# Mutating an antibody Fv against a Ser-Thr-rich fungal protein

The target is a Ser-Thr-rich glycosyl-phosphatidyl-inositol-anchored membrane family-domain-containing protein from Agaricales, possibly a single domain of it.

Target sequence: MKFFATLLASSFTVATVAAQFGSALVINTPARLVEGQSALLTWSGGVAPYELSVQAGNAPGKTLEDLGKQDGTSFTWQVDIAAGTSVEFEVVDSAGSVAQSAAVTIQ

Starting Fv, numbered sequentially along each chain: VH: EVQLVESGGGLVQPGGSLRLSCATSGFLLDYFSMSWVRQPPGKALEWLGFIKWEASGETTEYSASVKGRFSISRDNSQSILYLQMNTLRAEDSATYYCARALGNSGIFLYWGQGTSVTVSS VL: DIVMTQSPSSLAVSAGEKVTMSCKSSQSLFDSSSGKNLLAWYQQKPGQSPKLLIYWASTRSSGVPDRFTGSGSGTDFTLTINGVQAEDLAVYYCKQSYNLYTFGGGTKLELK

A model of the two together, with the target as the first chain:
Amino acid sequence: MKFFATLLASSFTVATVAAQFGSALVINTPARLVEGQSALLTWSGGVAPYELSVQAGNAPGKTLEDLGKQDGTSFTWQVDIAAGTSVEFEVVDSAGSVAQSAAVTIQ
Amino acid sequence: EVQLVESGGGLVQPGGSLRLSCATSGFLLDYFSMSWVRQPPGKALEWLGFIKWEASGETTEYSASVKGRFSISRDNSQSILYLQMNTLRAEDSATYYCARALGNSGIFLYWGQGTSVTVSS
Amino acid sequence: DIVMTQSPSSLAVSAGEKVTMSCKSSQSLFDSSSGKNLLAWYQQKPGQSPKLLIYWASTRSSGVPDRFTGSGSGTDFTLTINGVQAEDLAVYYCKQSYNLYTFGGGTKLELK
Repeated sequence: MKFFATLLASSFTVATVAAQFGSALVINTPARLVEGQSALLTWSGGVAPYELSVQAGNAPGKTLEDLGKQDGTSFTWQVDIAAGTSVEFEVVDSAGSVAQSAAVTIQ
Repeated sequence: EVQLVESGGGLVQPGGSLRLSCATSGFLLDYFSMSWVRQPPGKALEWLGFIKWEASGETTEYSASVKGRFSISRDNSQSILYLQMNTLRAEDSATYYCARALGNSGIFLYWGQGTSVTVSS
Repeated sequence: DIVMTQSPSSLAVSAGEKVTMSCKSSQSLFDSSSGKNLLAWYQQKPGQSPKLLIYWASTRSSGVPDRFTGSGSGTDFTLTINGVQAEDLAVYYCKQSYNLYTFGGGTKLELK
């Protein structure tokens, strides 16, 4: 299957080129979220500035809250979404790369 | 970014009606409790009522000063909160604010800029 | 209804001084299910909308300088400003959220 081998090689080449634009964009999952407390959100890689948002857990594309543009790689979030809500965090860099955290249920 | 913008204020005669709107953006309105608060010129803030988030059944409560005359509703699909004011009196003259609660609480984290209502003959 | 009483109604201080203002409720604001006192403080600068300063009696809202401290429990609460600055010129309101919501009458802070 010469064509499948060529496609796999091209896929690895695309991944290598993406890595050369900078570190892969990754957002960390907070260990614990409590309504009314602050949580430090952190991410790495990608190209600043970023757009940060709170998404509904297990419902991609449903933005619960827009946390706005971020020049750095951290944000202290005042947890203002009700306890019992499942959330995940999404960061989008200026090059259009997207990273998402795992879902966390707010306590 | 979270934003709240009130509109619909103006001059109205005693006994009249007025509907205020609060346009919301940067969040899904149905996940949050919302309140209306007013402030007569040179006077203290007065809470008027709330509407709870959708999953709670969107129940409303009102202060004694406006219960029976004012009602709160919202259109979650359009991201608009409303205050319907009926049987207006001179003492209803104030700046009217909408506010978004922190979670399930009565803590008002975000406020609009206000819209002015003057009830005068 | 829960009555919220603030004192003094106004005060004037010099920049850099410590300011203390009182908020008293007609009933306890302690909620046993959450372990919190359901009391918040708001700042309203001239010509501006209110801004949340303190909630749960002593928790500072995001971005609020640490010169603002809230204290107290039950029926007696205090807002303290350690080292008043010119931008702190405002009216300060407490609000209970234990049974519906009630604001206090406000304390106006002026600079000499």

All structures and changes in binding described here were computed, and none was checked by measurement.

## Trial 1: VL S62G

VL Ser62, in CDR-L2, rested against target Gln78. Mutating it to glycine was predicted to disfavor binding, so the starting design remained the running best. Gly62 only grazed Gln78, probably because no side chain was left to reach it.

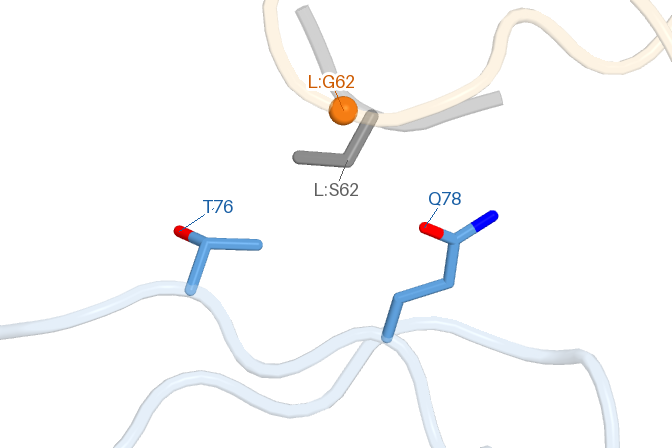
VL S62G beside target Thr76 and Gln78, with the old side chain gray, the new residue orange and the target blue. Here and below, any dashes link polar atoms that lie close in one sampled model; only those that persist from model to model count as bonds in the text.

## Trial 2: VH Y110L and VL S62Q

VH Tyr110, in CDR-H3, only brushed target Glu65 and Asp80, while VL Ser62 lay against Gln78. On this prediction, Y110L with S62Q would make binding stronger, and both were carried forward.

Leu110 made no lasting contact, and VH Val2 lost touch with target Glu65. Gln62, however, hydrogen-bonded to target Ser38 and the backbones of Thr76 and Gln78, and lay against the latter two. A longer amide side chain plausibly suits these polar strand residues, though neither mutation was tested alone.

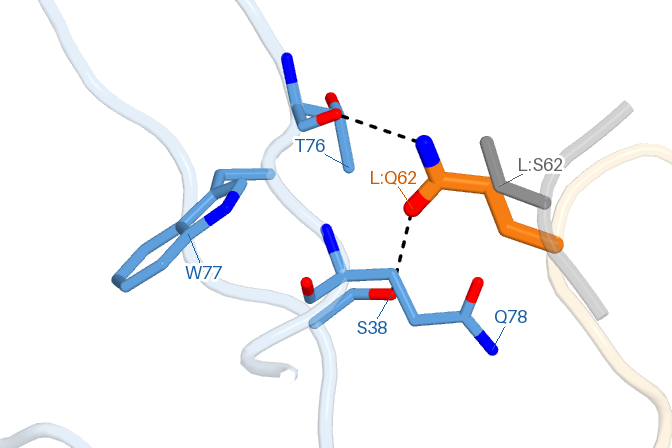
VL S62Q with target Ser38, Thr76, Trp77 and Gln78.

## Trial 3: VH L28I and G103Y

In CDR-H1, VH Leu28 touched target Lys62, Thr63 and Leu64, pairing backbones with Leu64. In CDR-H3, Gly103 made a similar backbone hydrogen bond with target Asp80. Relative to the running best, the computed outcome for L28I with G103Y was a large loss.

The variant could not be placed reliably on the target. Branching near the backbone at 28 or added bulk at 103 might have disturbed either pairing.

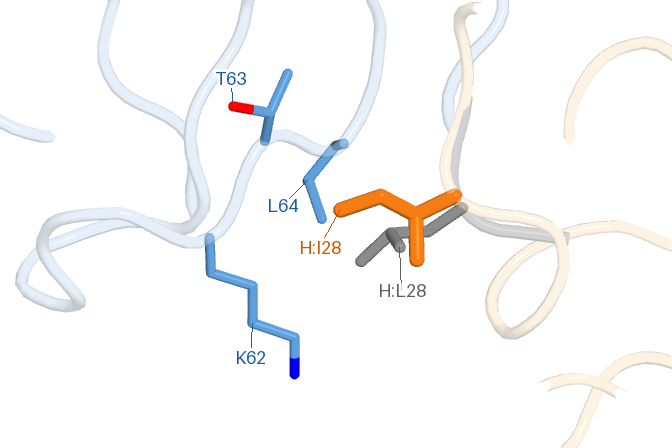
VH L28I, laid onto the earlier design's pose, with target Lys62, Thr63 and Leu64.

## Trial 4: VH G103P

This mutation put proline alone at VH Gly103, the backbone partner of target Asp80. G103P was predicted to be a major regression from the running best.

Pro103 touched target Glu35, Ile81 and Ala82, but the Asp80 bond vanished and contacts shifted in both chains. Proline lacks a backbone NH and restricts the loop, so it probably could not follow glycine's close approach.

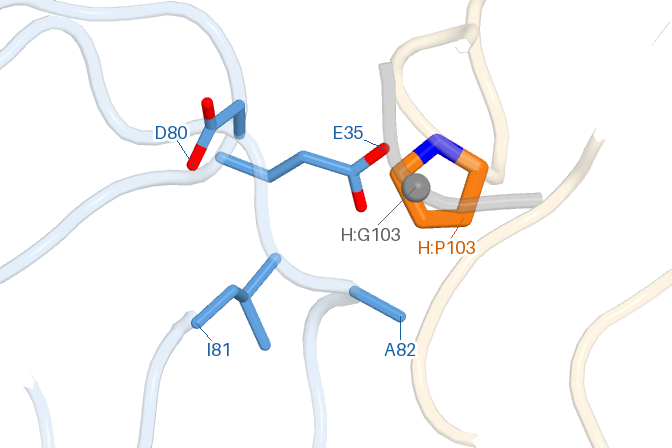
VH G103P with target Glu35, Asp80, Ile81 and Ala82.

## Trial 5: VH W53Y

VH Trp53, in CDR-H2, sat against Ala82 in a target loop. The W53Y variant was predicted to perform far better than the running best and replaced it.

Tyr53 kept the Ala82 contact, and VH Asn104 regained a backbone hydrogen bond to target Glu35. The smaller ring may have let CDR-H3 settle, but the contacts do not explain so large a gain.

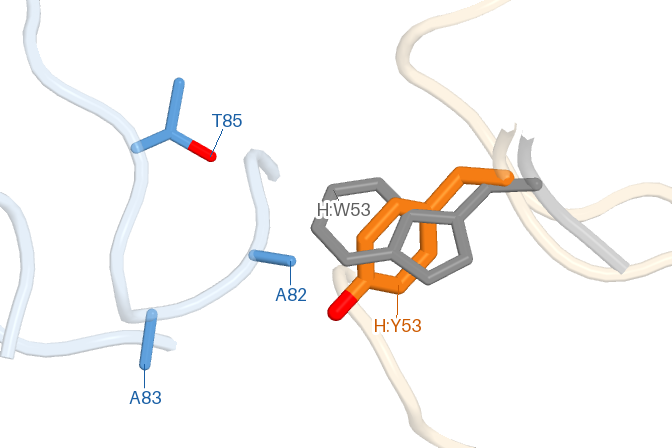
VH W53Y with target Ala82, Ala83 and Thr85.

## Trial 6: VH L109P

VH Leu109, in CDR-H3, lay across target Gln78 and Asp80. L109P disfavored binding in the prediction and was dropped.

Pro109 scarcely reached Gln78. VH Leu102 picked up a contact with that residue while VL Gln62 lost one. Proline's compact ring likely could not cover the surface that leucine had.

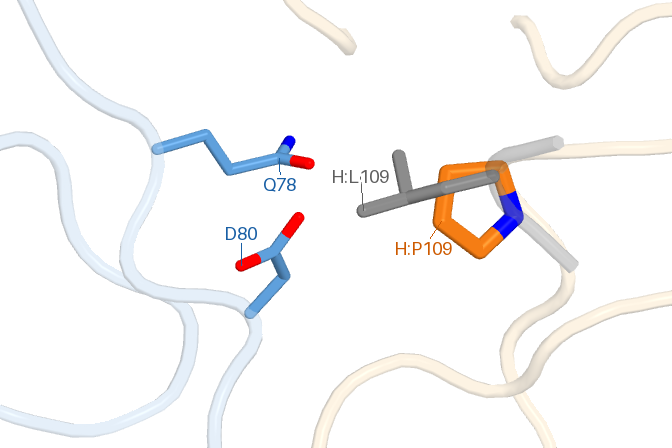
VH L109P with target Gln78 and Asp80.

## Trial 7: VH L102T and G103Y

VH Leu102 touched target Glu35, Gly36 and Asp80, and its neighbor Gly103 bonded to the Asp80 backbone. Together, L102T and G103Y would be expected to make binding much weaker.

No dependable binding arrangement emerged. G103Y was shared with trial 3, which casts suspicion on it, although threonine's smaller nonpolar surface could also have mattered.

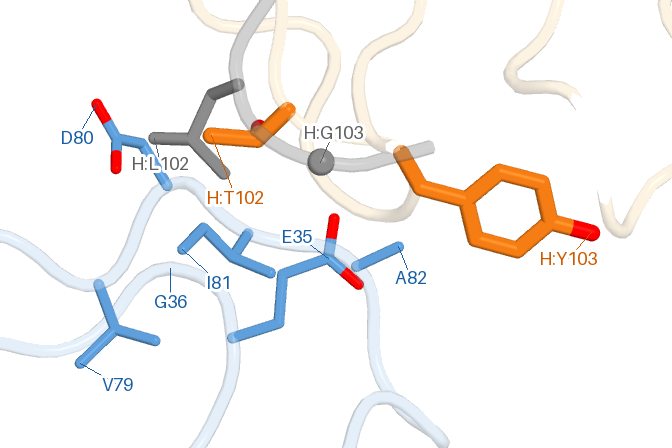
VH L102T and G103Y with target Glu35, Gly36 and Val79 through Ala82.

## Trial 8: VH F32Y

VH Phe32, in CDR-H1, contacted target Asp80 and Ile81. Against the running best, the predicted outcome for F32Y was a loss.

Tyr32 kept Ile81 and added hydrogen bonds to target Glu65 and the Leu64 backbone. However, it lost Asp80, and VH Phe27 lost its contact with Glu65. The new bonds perhaps failed to repay the disturbed packing and the cost of stripping water from a hydroxyl.

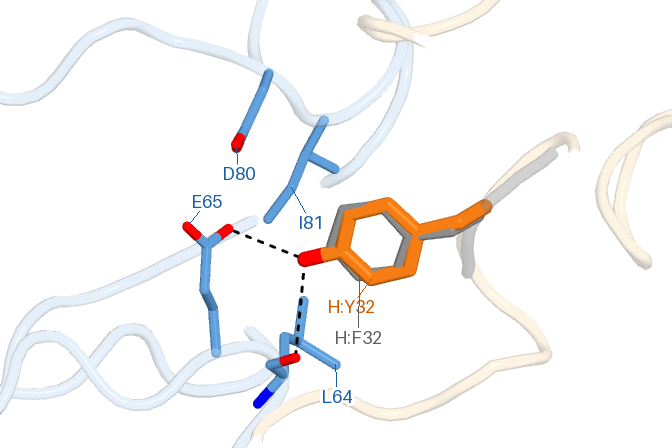
VH F32Y with target Leu64, Glu65, Asp80 and Ile81.

## Trial 9: VH Y31K and VL Q62E

VH Tyr31, in CDR-H1, hydrogen-bonded to target Lys62 and touched it, Leu64 and Thr85. VL Gln62 bonded to the target's Thr76 backbone and touched Thr76 and Gln78. Y31K with Q62E was computed to be a steep regression.

The modelled complex was too uncertain to read. Lysine would bring positive charge near target Lys62, and glutamate would lack glutamine's hydrogen-bond donor. Either could have contributed.

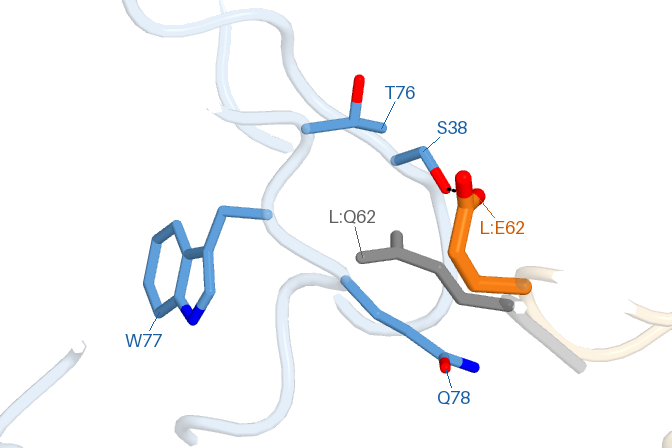
VL Q62E with target Ser38, Thr76, Trp77 and Gln78.

## Trial 10: VH R100Q

VH Arg100, in CDR-H3, formed salt bridges with target Glu65 and Asp80. The R100Q variant performed far worse than the running best in the prediction.

Its position on the target was unresolved. Neutral glutamine cannot offset two carboxylates, so this single mutation suggests that the positive charge anchors the interface.

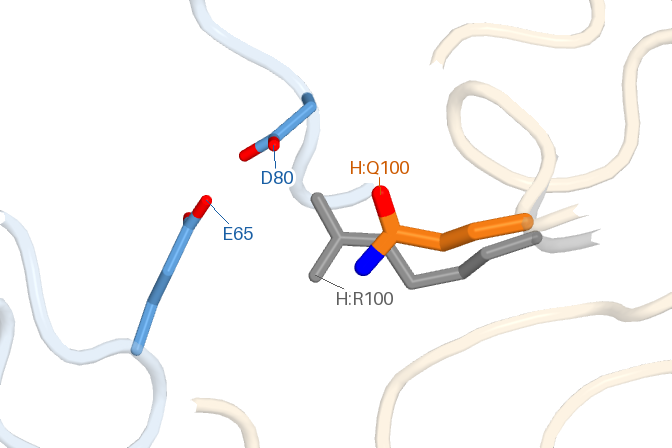
VH R100Q with target Glu65 and Asp80.

## Trial 11: VH G26D and F27Y

In CDR-H1, VH Gly26 paired backbones with target Asp66, and Phe27 lay against Glu65. G26D with F27Y was predicted to strongly disfavor binding.

No trustworthy pose was found. Aspartate beside two acidic target residues would plausibly be repelled, although the hydroxyl added at 27 cannot be excluded as a cause.

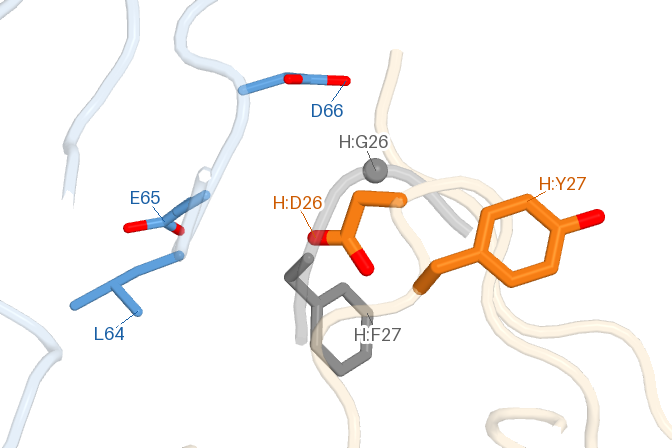
VH G26D and F27Y, laid onto the earlier design's pose, with target Leu64, Glu65 and Asp66.

## Trial 12: VH G26R

Here arginine replaced VH Gly26, whose only contact was the backbone bond to target Asp66. On this prediction, G26R would make binding stronger, and it joined the running best.

Arg26 preserved that bond, lay along Asp66 and formed a salt bridge with it. VL Gln62 also recovered its hydrogen bond to target Ser38. Position 26 apparently had room for a side chain, and a positive one complemented this acidic strand.

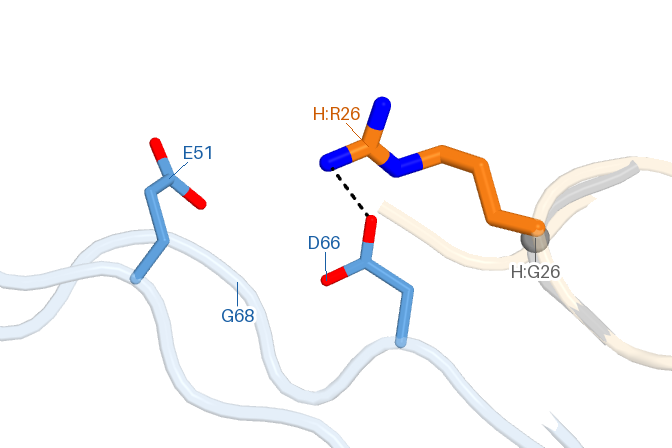
VH G26R with target Glu51, Asp66 and Gly68.

## Trial 13: VH G103N

Asparagine was tried at VH Gly103, which still bonded to the backbone of target Asp80. The computed outcome for G103N was a large loss against the running best.

Asn103 touched target Ala82 but lost the Asp80 bond. VH Asn104 gained contacts with target Glu35, while VH Leu109 lost Gln78 and VL Gln62 lost its Thr76 bond. Because asparagine has a backbone NH, proline's missing donor was probably not the whole story. The site seems to need glycine's small size or flexibility.

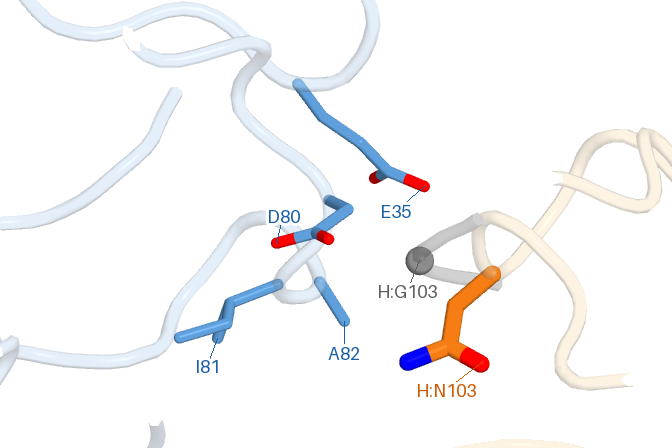
VH G103N with target Glu35, Asp80, Ile81 and Ala82.

## Trial 14: VH Y53R and L102P

VH Tyr53 rested on target Ala82, and VH Leu102 on Gly36 and Asp80. Y53R with L102P was predicted to be a severe regression.

The variant had no reliable placement. Arginine may be a poor partner for alanine's methyl group, and proline may distort the loop beside Gly103, but their effects could not be separated.

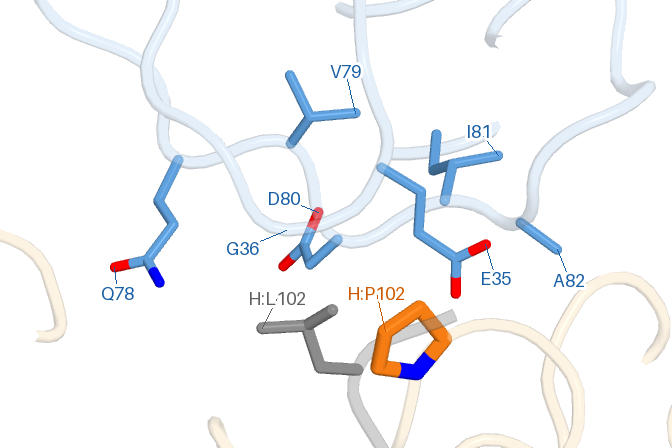
VH L102P with target Glu35, Gly36 and Gln78 through Ala82.

## Trial 15: VH L28K and VL W56H

VH Leu28 touched target Lys62 and Leu64 and bonded to the Leu64 backbone. VL Trp56, in CDR-L2, covered target Gly36. The variant with L28K and W56H was expected to perform far worse than the running best.

Lys28 kept leucine's contacts, but His56 had no steady partner. VH Tyr31 lost its hold on target Lys62, and VL Ser61 its bond to Gln78. Repulsion from target Lys62 and a ring too small to reach Gly36 were both plausible causes.

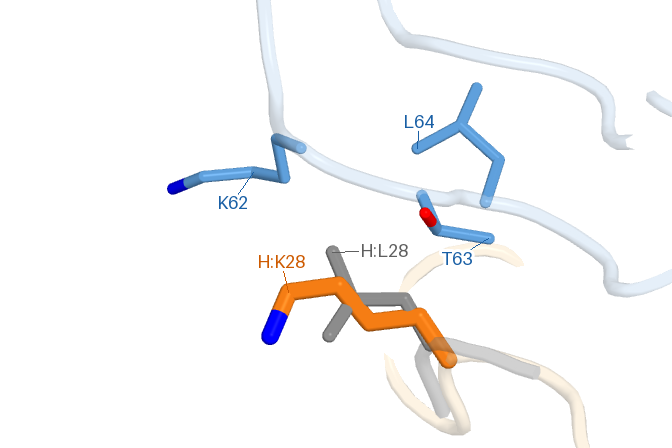
VH L28K with target Lys62, Thr63 and Leu64.

## Trial 16: VH F32Y

F32Y was tried again, now with Arg26 present and VH Phe32 touching target Glu65, Asp80 and Ile81. It was predicted to disfavor binding here too.

Tyr32 again kept Ile81, bonded to Glu65 and the Leu64 backbone, and lost Asp80. The repeat suggests that an unsubstituted ring fits better, despite making fewer hydrogen bonds.

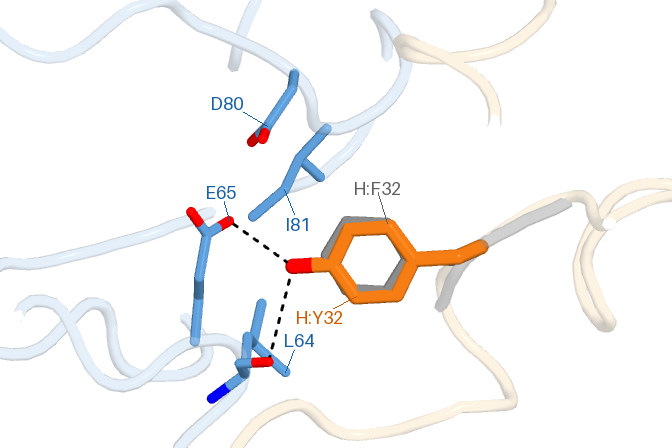
VH F32Y with target Leu64, Glu65, Asp80 and Ile81.

## Trial 17: VH R26G and N104S

VH Arg26 held target Asp66 through backbone and side chain, and VH Asn104, in CDR-H3, used its backbone to bond to Glu35. R26G with N104S would make binding much weaker, on this prediction.

Gly26 kept only the backbone bond, and VH Phe32 lost target Glu65. Ser104 kept its bond to Glu35 and added another. Undoing trial 12 likely explained part of the drop, but the contacts do not account for its size.

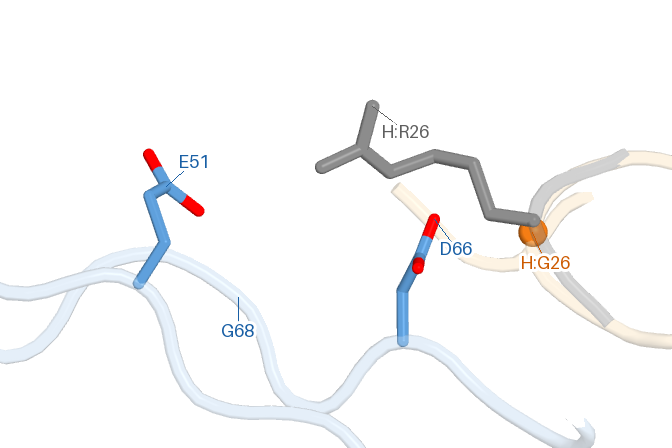
VH R26G with target Glu51, Asp66 and Gly68.

## Trial 18: VH G103R and S105N

In CDR-H3, VH Gly103 paired with the backbone of target Asp80, while Ser105 only skimmed Glu35. The predicted outcome for G103R with S105N was a large loss.

No convincing complex was obtained. S105N was never tested alone, but the result fit the other replacements of Gly103, even with a positive side chain offered near acidic residues.

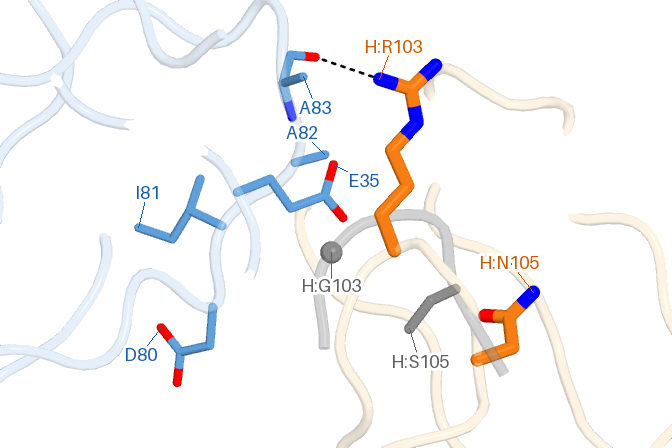
VH G103R and S105N with target Glu35 and Asp80 through Ala83.

## The overall best design

The best design came from trial 12 and carried VH G26R, W53Y and Y110L with VL S62Q. It was predicted to bind far better than the start, with a confidently modelled interface.

Final sequence: VH: EVQLVESGGGLVQPGGSLRLSCATSRFLLDYFSMSWVRQPPGKALEWLGFIKYEASGETTEYSASVKGRFSISRDNSQSILYLQMNTLRAEDSATYYCARALGNSGIFLLWGQGTSVTVSS VL: DIVMTQSPSSLAVSAGEKVTMSCKSSQSLFDSSSGKNLLAWYQQKPGQSPKLLIYWASTRSQGVPDRFTGSGSGTDFTLTINGVQAEDLAVYYCKQSYNLYTFGGGTKLELK

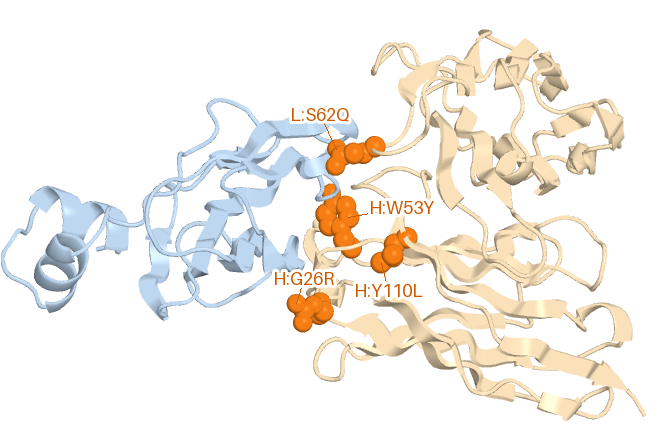
The whole final complex, with the target pale blue, the binder pale orange and side chains that differ from the start as orange spheres.

## What this target wants

The predictions favor positive charge facing the target's acids: VH Arg100 between Glu65 and Asp80, and VH Arg26 at Asp66. They also favor keeping the backbone bonds from VH positions 26, 28 and 103 to target Asp66, Leu64 and Asp80, with glycine at 103.

Around these anchors, the models prefer VH phenylalanine at 32 against target Ile81, tyrosine at 53 against Ala82, and leucine at 109 across Gln78 and Asp80. Evidence from paired mutations only also supports VL Gln62 near target Ser38, Thr76 and Gln78, and retaining VH Phe27, Leu28, Tyr31, Leu102, Asn104 and VL Trp56.

The predictions argue against replacing VH Gly103, neutralizing VH Arg100, putting proline in the contacting part of CDR-H3 and, more tentatively, placing like charges near target Asp66 or Lys62. Extra hydrogen bonds did not guarantee a computed gain when existing packing was lost.